# Designing an antibody against a DUF1330 domain-containing protein

Target, a DUF1330 domain-containing protein from Rhodobacterales: MSYTRMNYIEYASEEIADELEKAYTVNGPRNFPDALCLVFLRTGPTTASLTSVYPSKESYERATEQRKKSMKNHEGKIVSVRAEEGIASTFVIKQE

Starting antibody Fv, with heavy (H:) and light (L:) chains each numbered sequentially: VH: EVQLQQSGAELVKAGASVKLSCPASGLSFSSHYSHWVKQRPEQGLEWIGRINLNYGSSKFDPKFQGKATITADTSSNTAYLQLSSLTSEDTAVYYCARELNAGFAYWGQGTTLTVSS VL: DIQMTQSSSSFSVSLGDRVTITCKATEDVEFLLAWYQQKPGSAPRLLISGADNLATGVPSRFSGSGSGKDYTLSITSLQTEDVATYYCQQDRKYPDTFGGGTKLEIK

Here is the predicted structure of the unmutated complex.
């Protein structure tokens, strides 16, 4: 069943938040091709919420090394991260 | 349909200030960044700066610090570019643009500014 | 600042040609690279974002490629409406910067 990760991130500056938001828009899909859904929500000048949804926990776990690499590449740019993960009890995309 | 309908041409004396406007329509889920781009006659594109429409914060190319001010009125979905202490080097076409998915997907038609001595 | 160089300021081309326009950055821009088309008297038009993502409504004869510091815009089977000036732009770091432009001219 769908497996979700939610990150709550504080960046070192607004400029860093801007740059990493743009980088995620372009490179998030490249780096996490198995994700069904990637959502970057800017919640403040230096804060964001990142949500990703995977088709299974197994597909989520296969992305572990890429998540670690991404966090290492952003060393010094991120002040804090709080992460939560689990099975999505509701995940519905409606088409219009 | 998304439209950026920039204010009309301006003829302004050197030393004065001008404020250009960029009202937008049809943007309900677009980027929250509004950008301004300068193009002198027969020259390339030059990024001036941008404003974050949610937070009102602006960022500029260092070449435009002190020259340009970018503001917005989110209730009217309008971005503004103010240029101060005008010189002949400020004679150009000024474009506003809205960012979507890491690209300037929507552009205004441009406002021609002519600075006279 | 990241500087963007388009090595050719103009190309003489013929209808039906395959045209390749290059753009080089002074730093790795990590695919944060866009291409714009501009015709005289008109605003720029987004062609490509994220190095290789074709913008909505842009013909499939346009494509983008590249990585790191080196990026390419390709036009296959050039048509009359493709005669324009083409700009690359990086947005990896502020300030955003454009290349100097490459103008296509019909022979």
């Amino acid at each position: 069943m769908s497996y979700t990760r939610m990150n709550y991130i504080e960046y070192a500056s607004e400029e860093i938040a801007d740059e990493l938001e743009k980088a995620y828009t372009v490179n998030g899909p490249r780096n996490f091709p198995d994700a069904l859904c990637l959502v970057f929500l800017r919640t403040g000048p230096t804060t964001a919420s990142l949500t990703s949804v995977y088709p299974s926990k197994e597909s989520y776990e296969r992305a572990t090394e890429q998540r670690k690499k991404s966090m290492k590449n952003h060393e010094g740019k991120i002040v804090s991260v709080r992460a939560e993960e689990g099975i999505a009890s509701t995940f519905v995309i409606k088409q219009e | 349909e998304v439209q950026l309908q920039q204010s009309g041409a301006e003829l302004v004396k050197a030393g004065a200030s001008v404020k250009l406007s960029c009202p937008a329509s049809g943007l309900s889920f677009s980027s929250h960044y509004s950008h301004w781009v300068k193009q002198r006659p027969e020259q390339g594109l030059e990024w001036i700066g941008r404003i974050n429409l949610n937070y009102g914060s602006s960022k500029f190319d260092p070449k435009f610090q002190g020259k340009a001010t970018i503001t917005a009125d989110t209730s009217s979905n309008t971005a503004y570019l103010q240029l101060s202490s005008l010189t002949s080097e400020d004679t150009a076409v000024y474009y506003c643009a809205r960012e979507l998915n890491a690209g300037f997907a929507y552009w205004g038609q441009g406002t021609t500014l002519t600075v006279s001595s | 600042d990241i500087q963007m160089t388009q090595s050719s300021s103009s190309f003489s081309v013929s209808l039906g040609d395959r045209v390749t326009i290059t753009c080089k950055a002074t730093e790795d821009v990590e695919f944060l690279l866009a291409w714009y088309q501009q015709k005289p008297g008109s605003a720029p038009r987004l062609l490509i974002s994220g190095a290789d993502n074709l913008a909505t409504g842009v013909p499939s004869r346009f494509s983008g490629s590249g990585s790191g510091k080196d990026y390419t815009l390709s036009i296959t089977s050039l048509q009359t409406e493709d005669v324009a000036t083409y700009y690359c732009q990086q947005d990896r770091k502020y300030p955003d910067t454009f290349g100097g432009g490459t103008k296509l001219e019909i022979k």

However plausible they seem, all structures and binding effects here are predictions, not measurements.

## Step 1: L:L32W

Compare the L:L32W variant with the starting design, our first incumbent: which is predicted to bind more tightly? The incumbent, by a wide margin.

L:Leu32, in CDR-L1, rests against Lys22, Ala23 and Val26 on a target helix. Tryptophan keeps those neighbors and also reaches the target's Glu19. Extra contact need not mean a better fit, and the large indole ring probably crowds the helix.

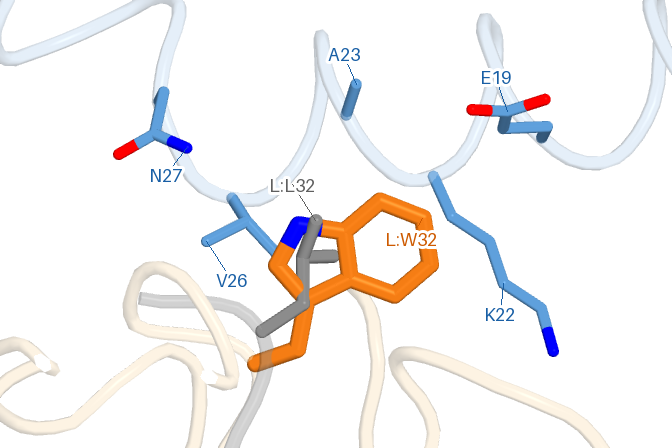
L:L32W beside target Glu19, Lys22, Ala23 and Val26, with the old side chain gray, the new one orange and target residues blue. Here and below, any dashes link polar atoms that lie close in one sampled model; some don't hold up in repeat predictions, and the text doesn't count them.

## Step 2: H:Y55S, L:G50Q, L:K93Y and L:Y94R

If the binder carried these changes, would its predicted binding get stronger? No, it would weaken sharply.

H:Tyr55 lies against the target's Gly44 and Pro45, a contact that serine gives up. L:Tyr94 hydrogen-bonds to Asp18; arginine instead pairs with Glu19 but brings positive charge near Lys22. L:Gln50 adds contact with Val26, while L:Tyr93 has no stable partner. Losing the original tyrosines may be the main cost, though the changes cannot be separated.

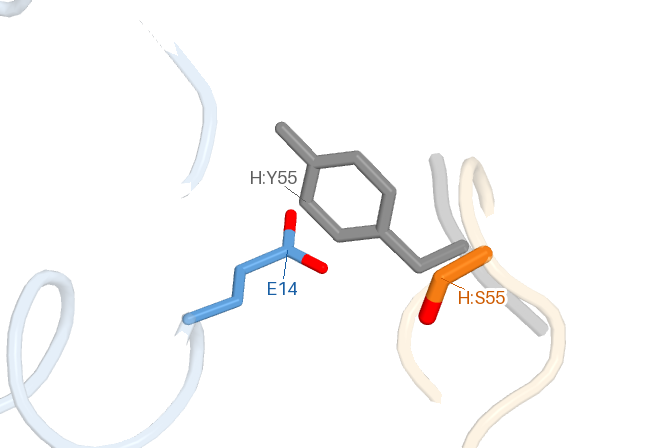
H:Y55S near target Glu14, with the old binder laid onto the new pose.

## Step 3: H:Y33L, H:Y55F, L:D52S and L:D96L

What is the expected outcome of this combination? Probably unchanged binding, so the incumbent stays.

Leucine cannot make the hydrogen bonds from H:Tyr33 to the target's Asp18, Glu21 and Arg42, and L:Ser52 drops a salt bridge to Arg30. L:Leu96 only grazes Lys22. H:Phe55 gives up a hydrogen bond to the Gly44 backbone but lies against Arg42, Gly44 and Pro45. Either gains offset losses, or those polar bonds are worth less than they appear.

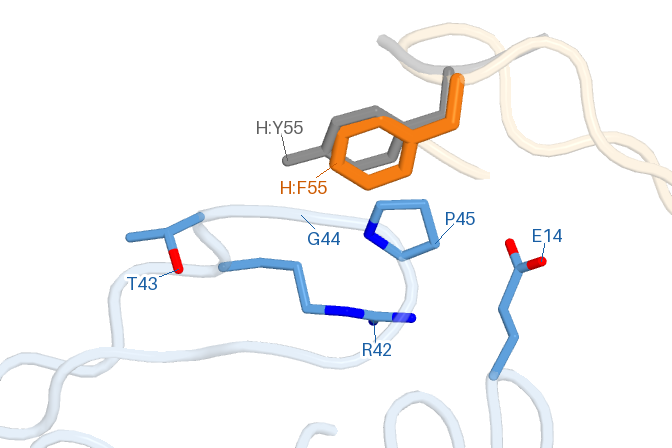
H:Y55F beside target Arg42, Gly44 and Pro45.

## Step 4: L:L32F and L:D96N

Which should bind more tightly in the model, this variant or the incumbent? The incumbent.

L:Phe32 meets the same Lys22, Ala23 and Val26 as leucine, and position L:96 has no lasting target contact before or after. Elsewhere, H:Tyr33 loses its bonds to Glu21 and Arg42, and H:Arg50 its salt bridge to Asp18. As with tryptophan, a ring at L:32 may be too bulky, although L:D96N could contribute.

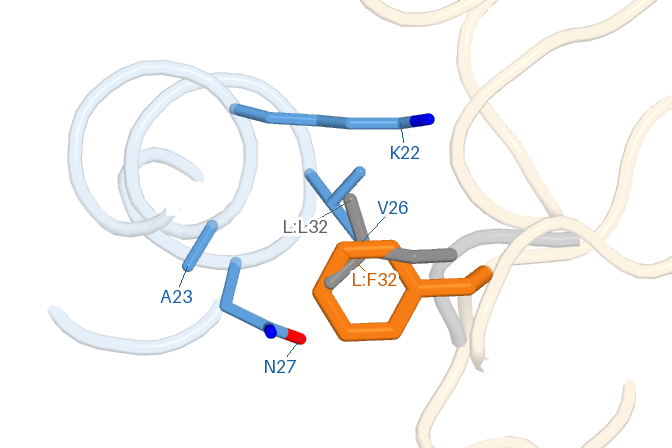
L:L32F beside target Lys22, Ala23 and Val26.

## Step 5: H:Y33G, H:A102E, L:L32F and L:D52N

Would these changes strengthen predicted binding? No, it would become much weaker.

The model cannot place this variant reliably, so its contacts offer no explanation. Chemically, it removes the H:Tyr33 side chain, neutralizes the partner of the target's Arg30 and repeats the ring at L:32. It also puts a charge where H:Ala102 brushed Thr25 and Val26. Any of these could matter.

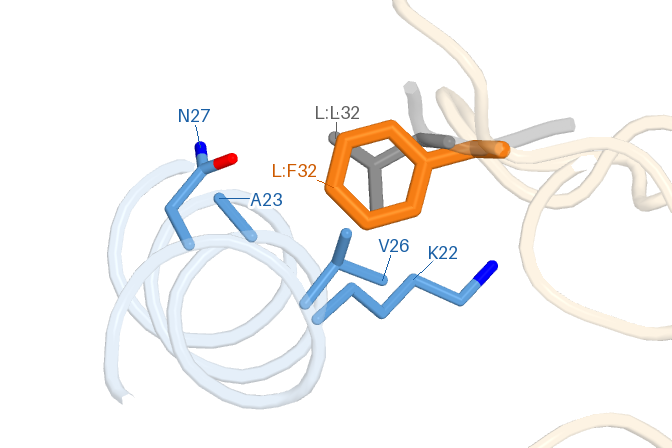
L:L32F with target Lys22, Ala23, Val26 and Asn27.

## Step 6: L:L32V

What binding outcome is expected from L:L32V? Probably improved binding, and this variant becomes the incumbent.

Valine keeps only the target's Val26 from leucine's contacts. Meanwhile, L:Arg92 settles against Ala23 and L:Tyr94 gains a backbone hydrogen bond with Glu19. A smaller side chain seems to let CDR-L3 sit closer to the helix, which also fits the poorer results with aromatic rings here.

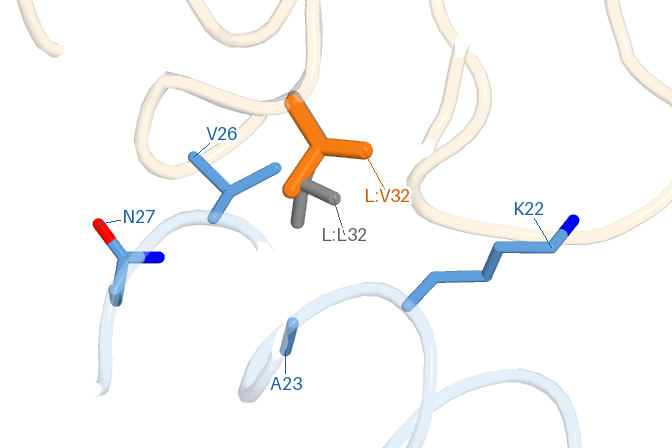
L:L32V beside target Lys22, Ala23 and Val26.

## Step 7: H:F29P, H:Y33L, H:Y55F and L:E30L

Set this variant against the incumbent: which is the tighter predicted binder? Neither; they look equivalent, and the incumbent remains.

H:Leu33 again forfeits tyrosine's hydrogen bonds, while H:Phe55 covers the target from Arg42 to Pro45. L:Leu30 keeps the backbone hydrogen bond with Asn27, and H:29 stays out of contact. The new CDR-L3 contacts from step 6 disappear, but H:Arg50 gains a salt bridge to Glu14, so the effects may cancel.

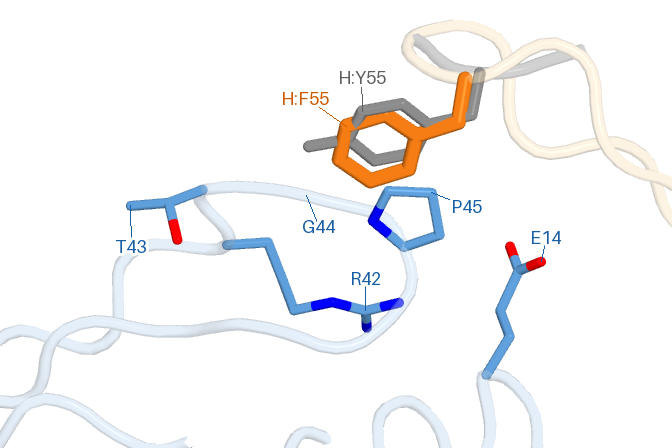
H:Y55F beside target Arg42, Thr43, Gly44 and Pro45.

## Step 8: L:E30Y and L:F31W

If the binder carried this pair, would its modelled binding get stronger? No, it would weaken instead.

The local contacts persist: L:30 has its backbone bond with the target's Asn27, and L:31 leans on Arg30. However, L:Arg92 leaves Ala23 and L:Tyr94 loses its bond with Glu19. Extra bulk in CDR-L1 may disturb the fit, but step 7 lost the same contacts without a net penalty, so they are not a full explanation.

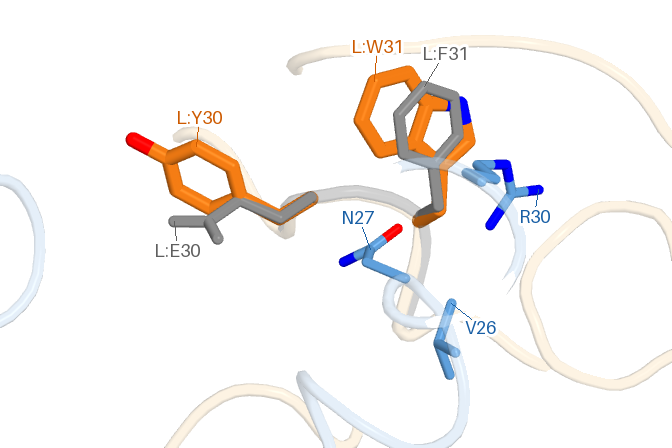
L:F31W and L:E30Y beside target Val26, Asn27 and Arg30.

## Step 9: L:E30Y, L:D52L, L:R92W and L:Y94S

What is the expected effect of this set? Probably greatly diminished binding.

L:Ser94 only skims the target's Glu15, whereas tyrosine lay against Glu15 and Asp18 and hydrogen-bonded to Asp18. L:Leu52 cannot pair with Arg30. L:Trp92 removes a positive charge near Lys77 but hardly meets Ala23, and L:Tyr30 keeps the bond with Asn27. Since step 3 tolerated losing the Arg30 salt bridge, the thinner CDR-L3 contact is a likelier cause.

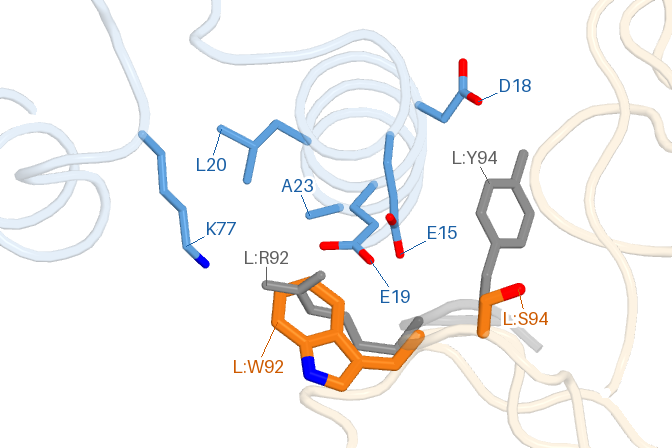
L:R92W and L:Y94S beside target Glu15, Asp18, Glu19, Ala23 and Lys77.

## Step 10: L:E30V, L:G50L, L:D52S and L:K93P

Does this variant or the incumbent bind more tightly in the prediction? The incumbent, by far.

No dependable bound arrangement emerges, so causes are guesses. L:Gly50 had a backbone hydrogen bond with the target's Arg30, and leucine may not suit that close approach. Proline removes the contact of L:Lys93 with Glu19 and may distort CDR-L3.

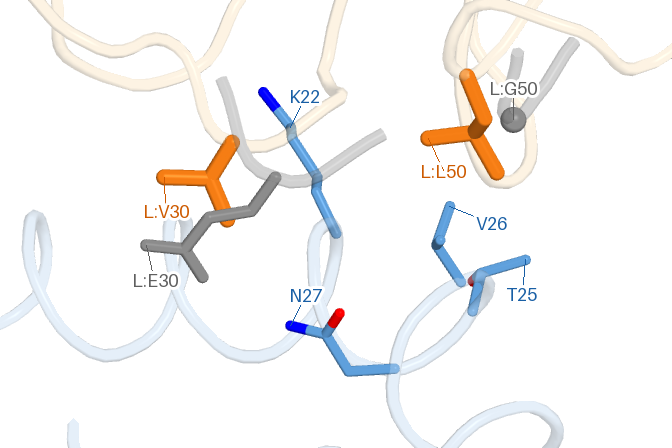
L:G50L and L:E30V with target Lys22, Thr25, Val26 and Asn27.

## Step 11: H:F29P

Would H:F29P alone make predicted binding stronger? No, it would stay about the same, so the change is not kept.

Neither phenylalanine nor proline holds a contact with the target from this CDR-H1 position. The result says little about whether the antibody's own fold would tolerate proline.

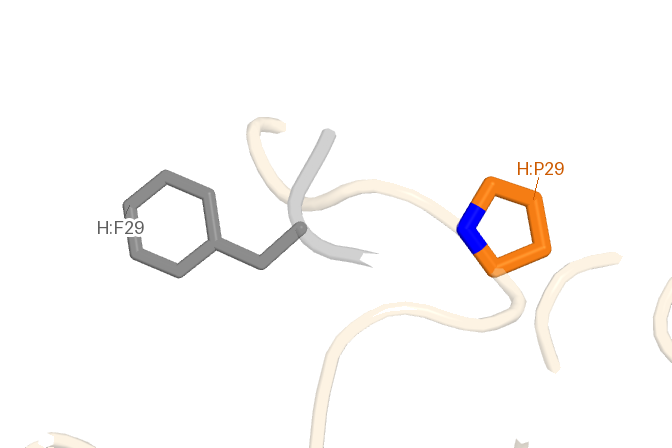
H:F29P, with the old binder laid onto the new pose and no target residue near enough to draw.

## Step 12: H:Y55F and L:F31N

What outcome is expected from this pair? Probably improved binding, and both changes enter the incumbent.

H:Phe55 trades the hydrogen bond to the target's Gly44 for contact with Arg42, still covering Gly44 and Pro45. L:Asn31 stays against Arg30 and adds a hydrogen bond to Asn27, which phenylalanine's side chain cannot offer. L:Val32 also reaches Lys22. Both substitutions seem to suit their surroundings, but neither is tested alone.

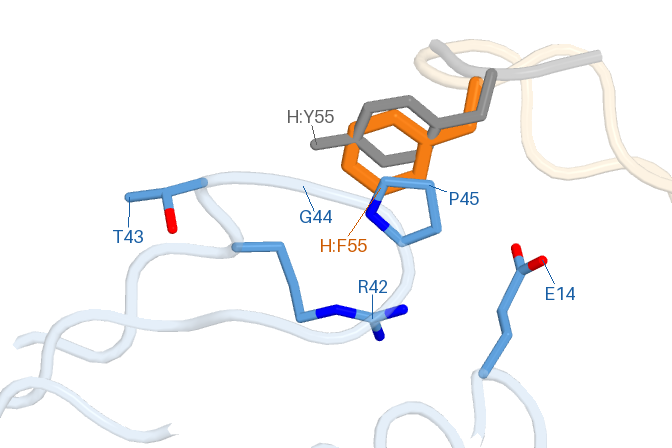
H:Y55F beside target Arg42, Gly44 and Pro45.

## Step 13: H:N101K

Compare the H:N101K variant with the incumbent: which is computed to bind more tightly? Neither, so the incumbent holds.

Asparagine and lysine both just brush the target's Thr25 from CDR-H3. The added charge finds no partner, which probably explains its lack of effect.

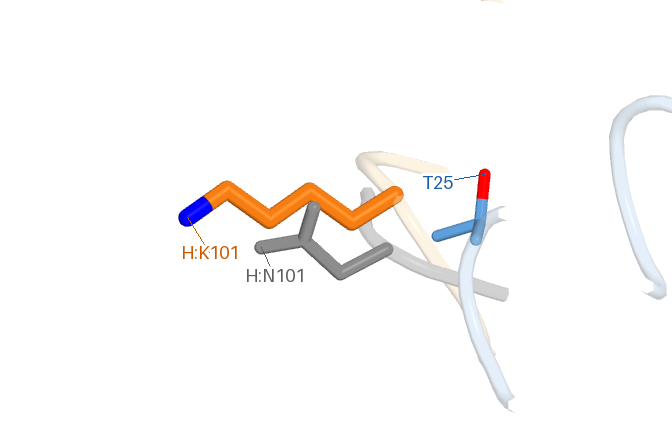
H:N101K near target Thr25.

## Step 14: H:Y33L, L:N31Q, L:G50Y and L:Y94I

With these changes, would predicted binding get stronger? No, it would fall steeply.

The binder shifts on the target. L:Tyr50 presses against Ala23 and Val26, while L:Val32 loses Lys22 and Val26, and L:Gln31 no longer bonds to Asn27. L:Ile94 retains Glu15, but neither it nor H:Leu33 hydrogen-bonds to Asp18. A ring replacing glycine may push the light chain out of position.

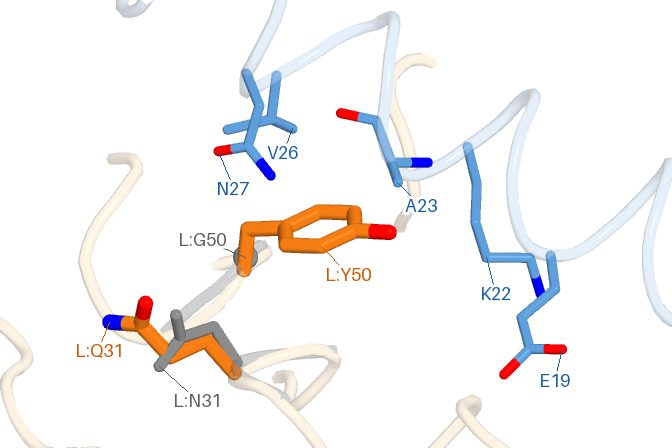
L:G50Y and L:N31Q beside target Ala23, Val26 and Asn27, with the old binder laid onto the new pose.

## Step 15: H:F55T, H:A102M, L:K93N and L:Y94K

What is the expected binding outcome here? Probably much weaker binding.

H:Thr55 abandons the target's Arg42, Gly44 and Pro45. L:Lys94 gives up Glu15 and Asp18 and places its charge near Lys22, while L:Asn93 loosens the contact with Glu19. H:Met102 does fit against Thr25 and Val26. As in step 2, losing the rings at H:55 and L:94 plausibly outweighs the added contact.

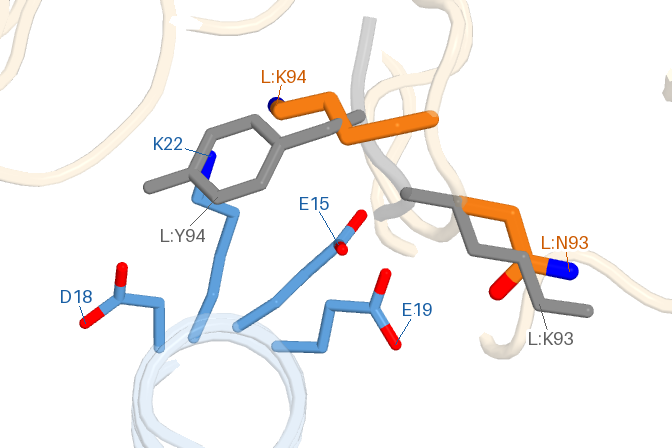
L:Y94K and L:K93N beside target Glu15, Asp18, Glu19 and Lys22.

## Step 16: L:N53R, L:A55Q, L:D91N and L:R92L

Between this variant and the incumbent, which is predicted to bind more tightly? The variant, which takes over as incumbent.

Where asparagine only grazed the target's Arg30, L:Arg53 lies along Val26 and hydrogen-bonds to the backbone of Thr25 and Val26, despite nearing Arg30's positive charge. L:Leu92 rests on Glu19 and Ala23 and removes a charge beside Lys77. L:Asn91 replaces a salt bridge to Lys22 with a hydrogen bond, and L:Gln55 makes no stable contact. The backbone bonds and leucine packing are plausible contributors, but no change is isolated.

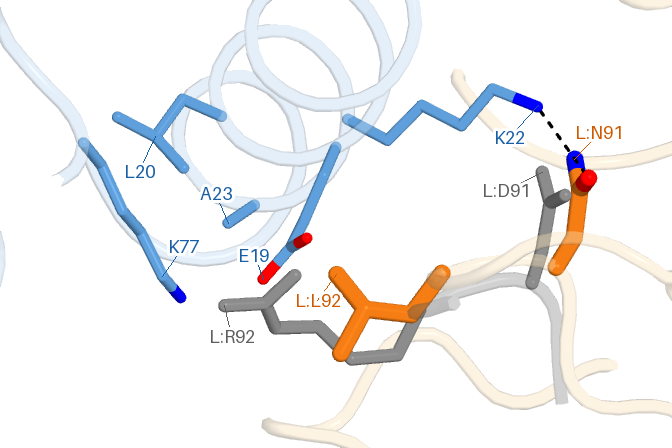
L:R92L and L:D91N beside target Glu19, Lys22, Ala23 and Lys77.

## Step 17: H:R50H, L:G50Y, L:L92N and L:K93S

If the binder carried this set, would its computed binding get stronger? No, it would weaken considerably.

H:His50 loses arginine's salt bridges to the target's Glu14 and Asp18. L:Asn92 and L:Ser93 keep only faint contact with the helix. L:Tyr50 hydrogen-bonds to Thr25 and the Lys22 backbone and meets Val26, but L:Val32 loses Val26, as in step 14. The new ring may be displacing an existing contact while the other changes weaken the grip.

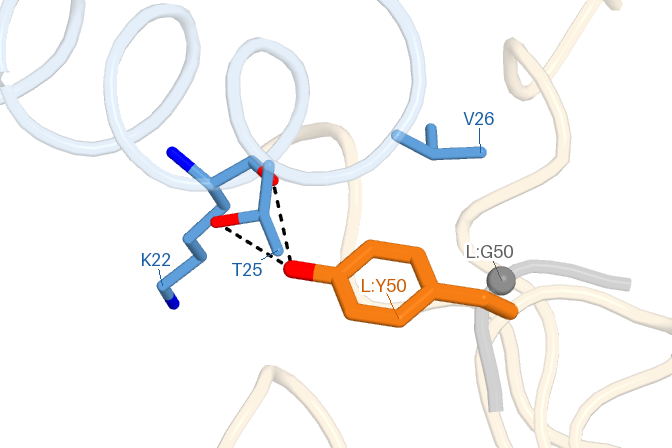
L:G50Y beside target Lys22, Thr25 and Val26.

## The resulting design

The best design is the incumbent from step 16, predicted to bind far better than the start. It carries H:Y55F, L:F31N, L:L32V, L:N53R, L:A55Q, L:D91N and L:R92L.

Final sequence: VH: EVQLQQSGAELVKAGASVKLSCPASGLSFSSHYSHWVKQRPEQGLEWIGRINLNFGSSKFDPKFQGKATITADTSSNTAYLQLSSLTSEDTAVYYCARELNAGFAYWGQGTTLTVSS VL: DIQMTQSSSSFSVSLGDRVTITCKATEDVENVLAWYQQKPGSAPRLLISGADRLQTGVPSRFSGSGSGKDYTLSITSLQTEDVATYYCQQNLKYPDTFGGGTKLEIK

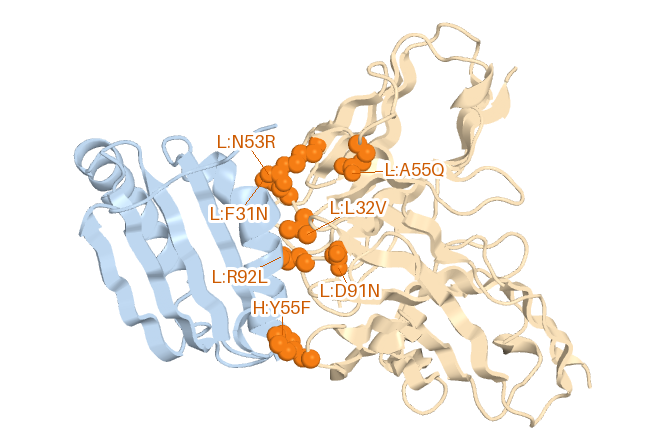
The whole final complex, with the target pale blue, the binder pale orange and side chains that differ from the start as orange spheres.

## What this target wants

The predictions favor a close fit along the target's helical surface from Glu14 to Arg30. The clearest lesson is a small hydrophobic side chain at L:32, facing Val26: valine outperforms leucine, and variants with aromatic rings fare worse. Glycine appears best at L:50, since every combination replacing it does much worse.

At the acidic end, the favored design places H:Arg50 against Glu14 and Asp18, H:Lys59 against Glu15, and L:Lys93 along Glu19. L:Tyr94 covers Glu15 and bonds to Asp18, and every variant lacking it is predicted to bind much more weakly, though always with other changes present. The target's Lys22 is met by acidic H:Glu99 and polar L:Asn91.

The predictions also favor an aromatic ring at H:55, over Gly44 and Pro45, with no need for a hydroxyl. The improving combinations supply a small polar residue at L:31 for Asn27, arginine at L:53 for the Thr25 and Val26 backbone, and leucine at L:92 for Ala23. H:Tyr33 and L:Asp52 make attractive polar bonds, yet can be replaced in some combinations without a net predicted loss.

The modelled results argue against bulk at L:32 or L:50, small polar residues at H:55, and positive charge at L:94 beside the target's Lys22.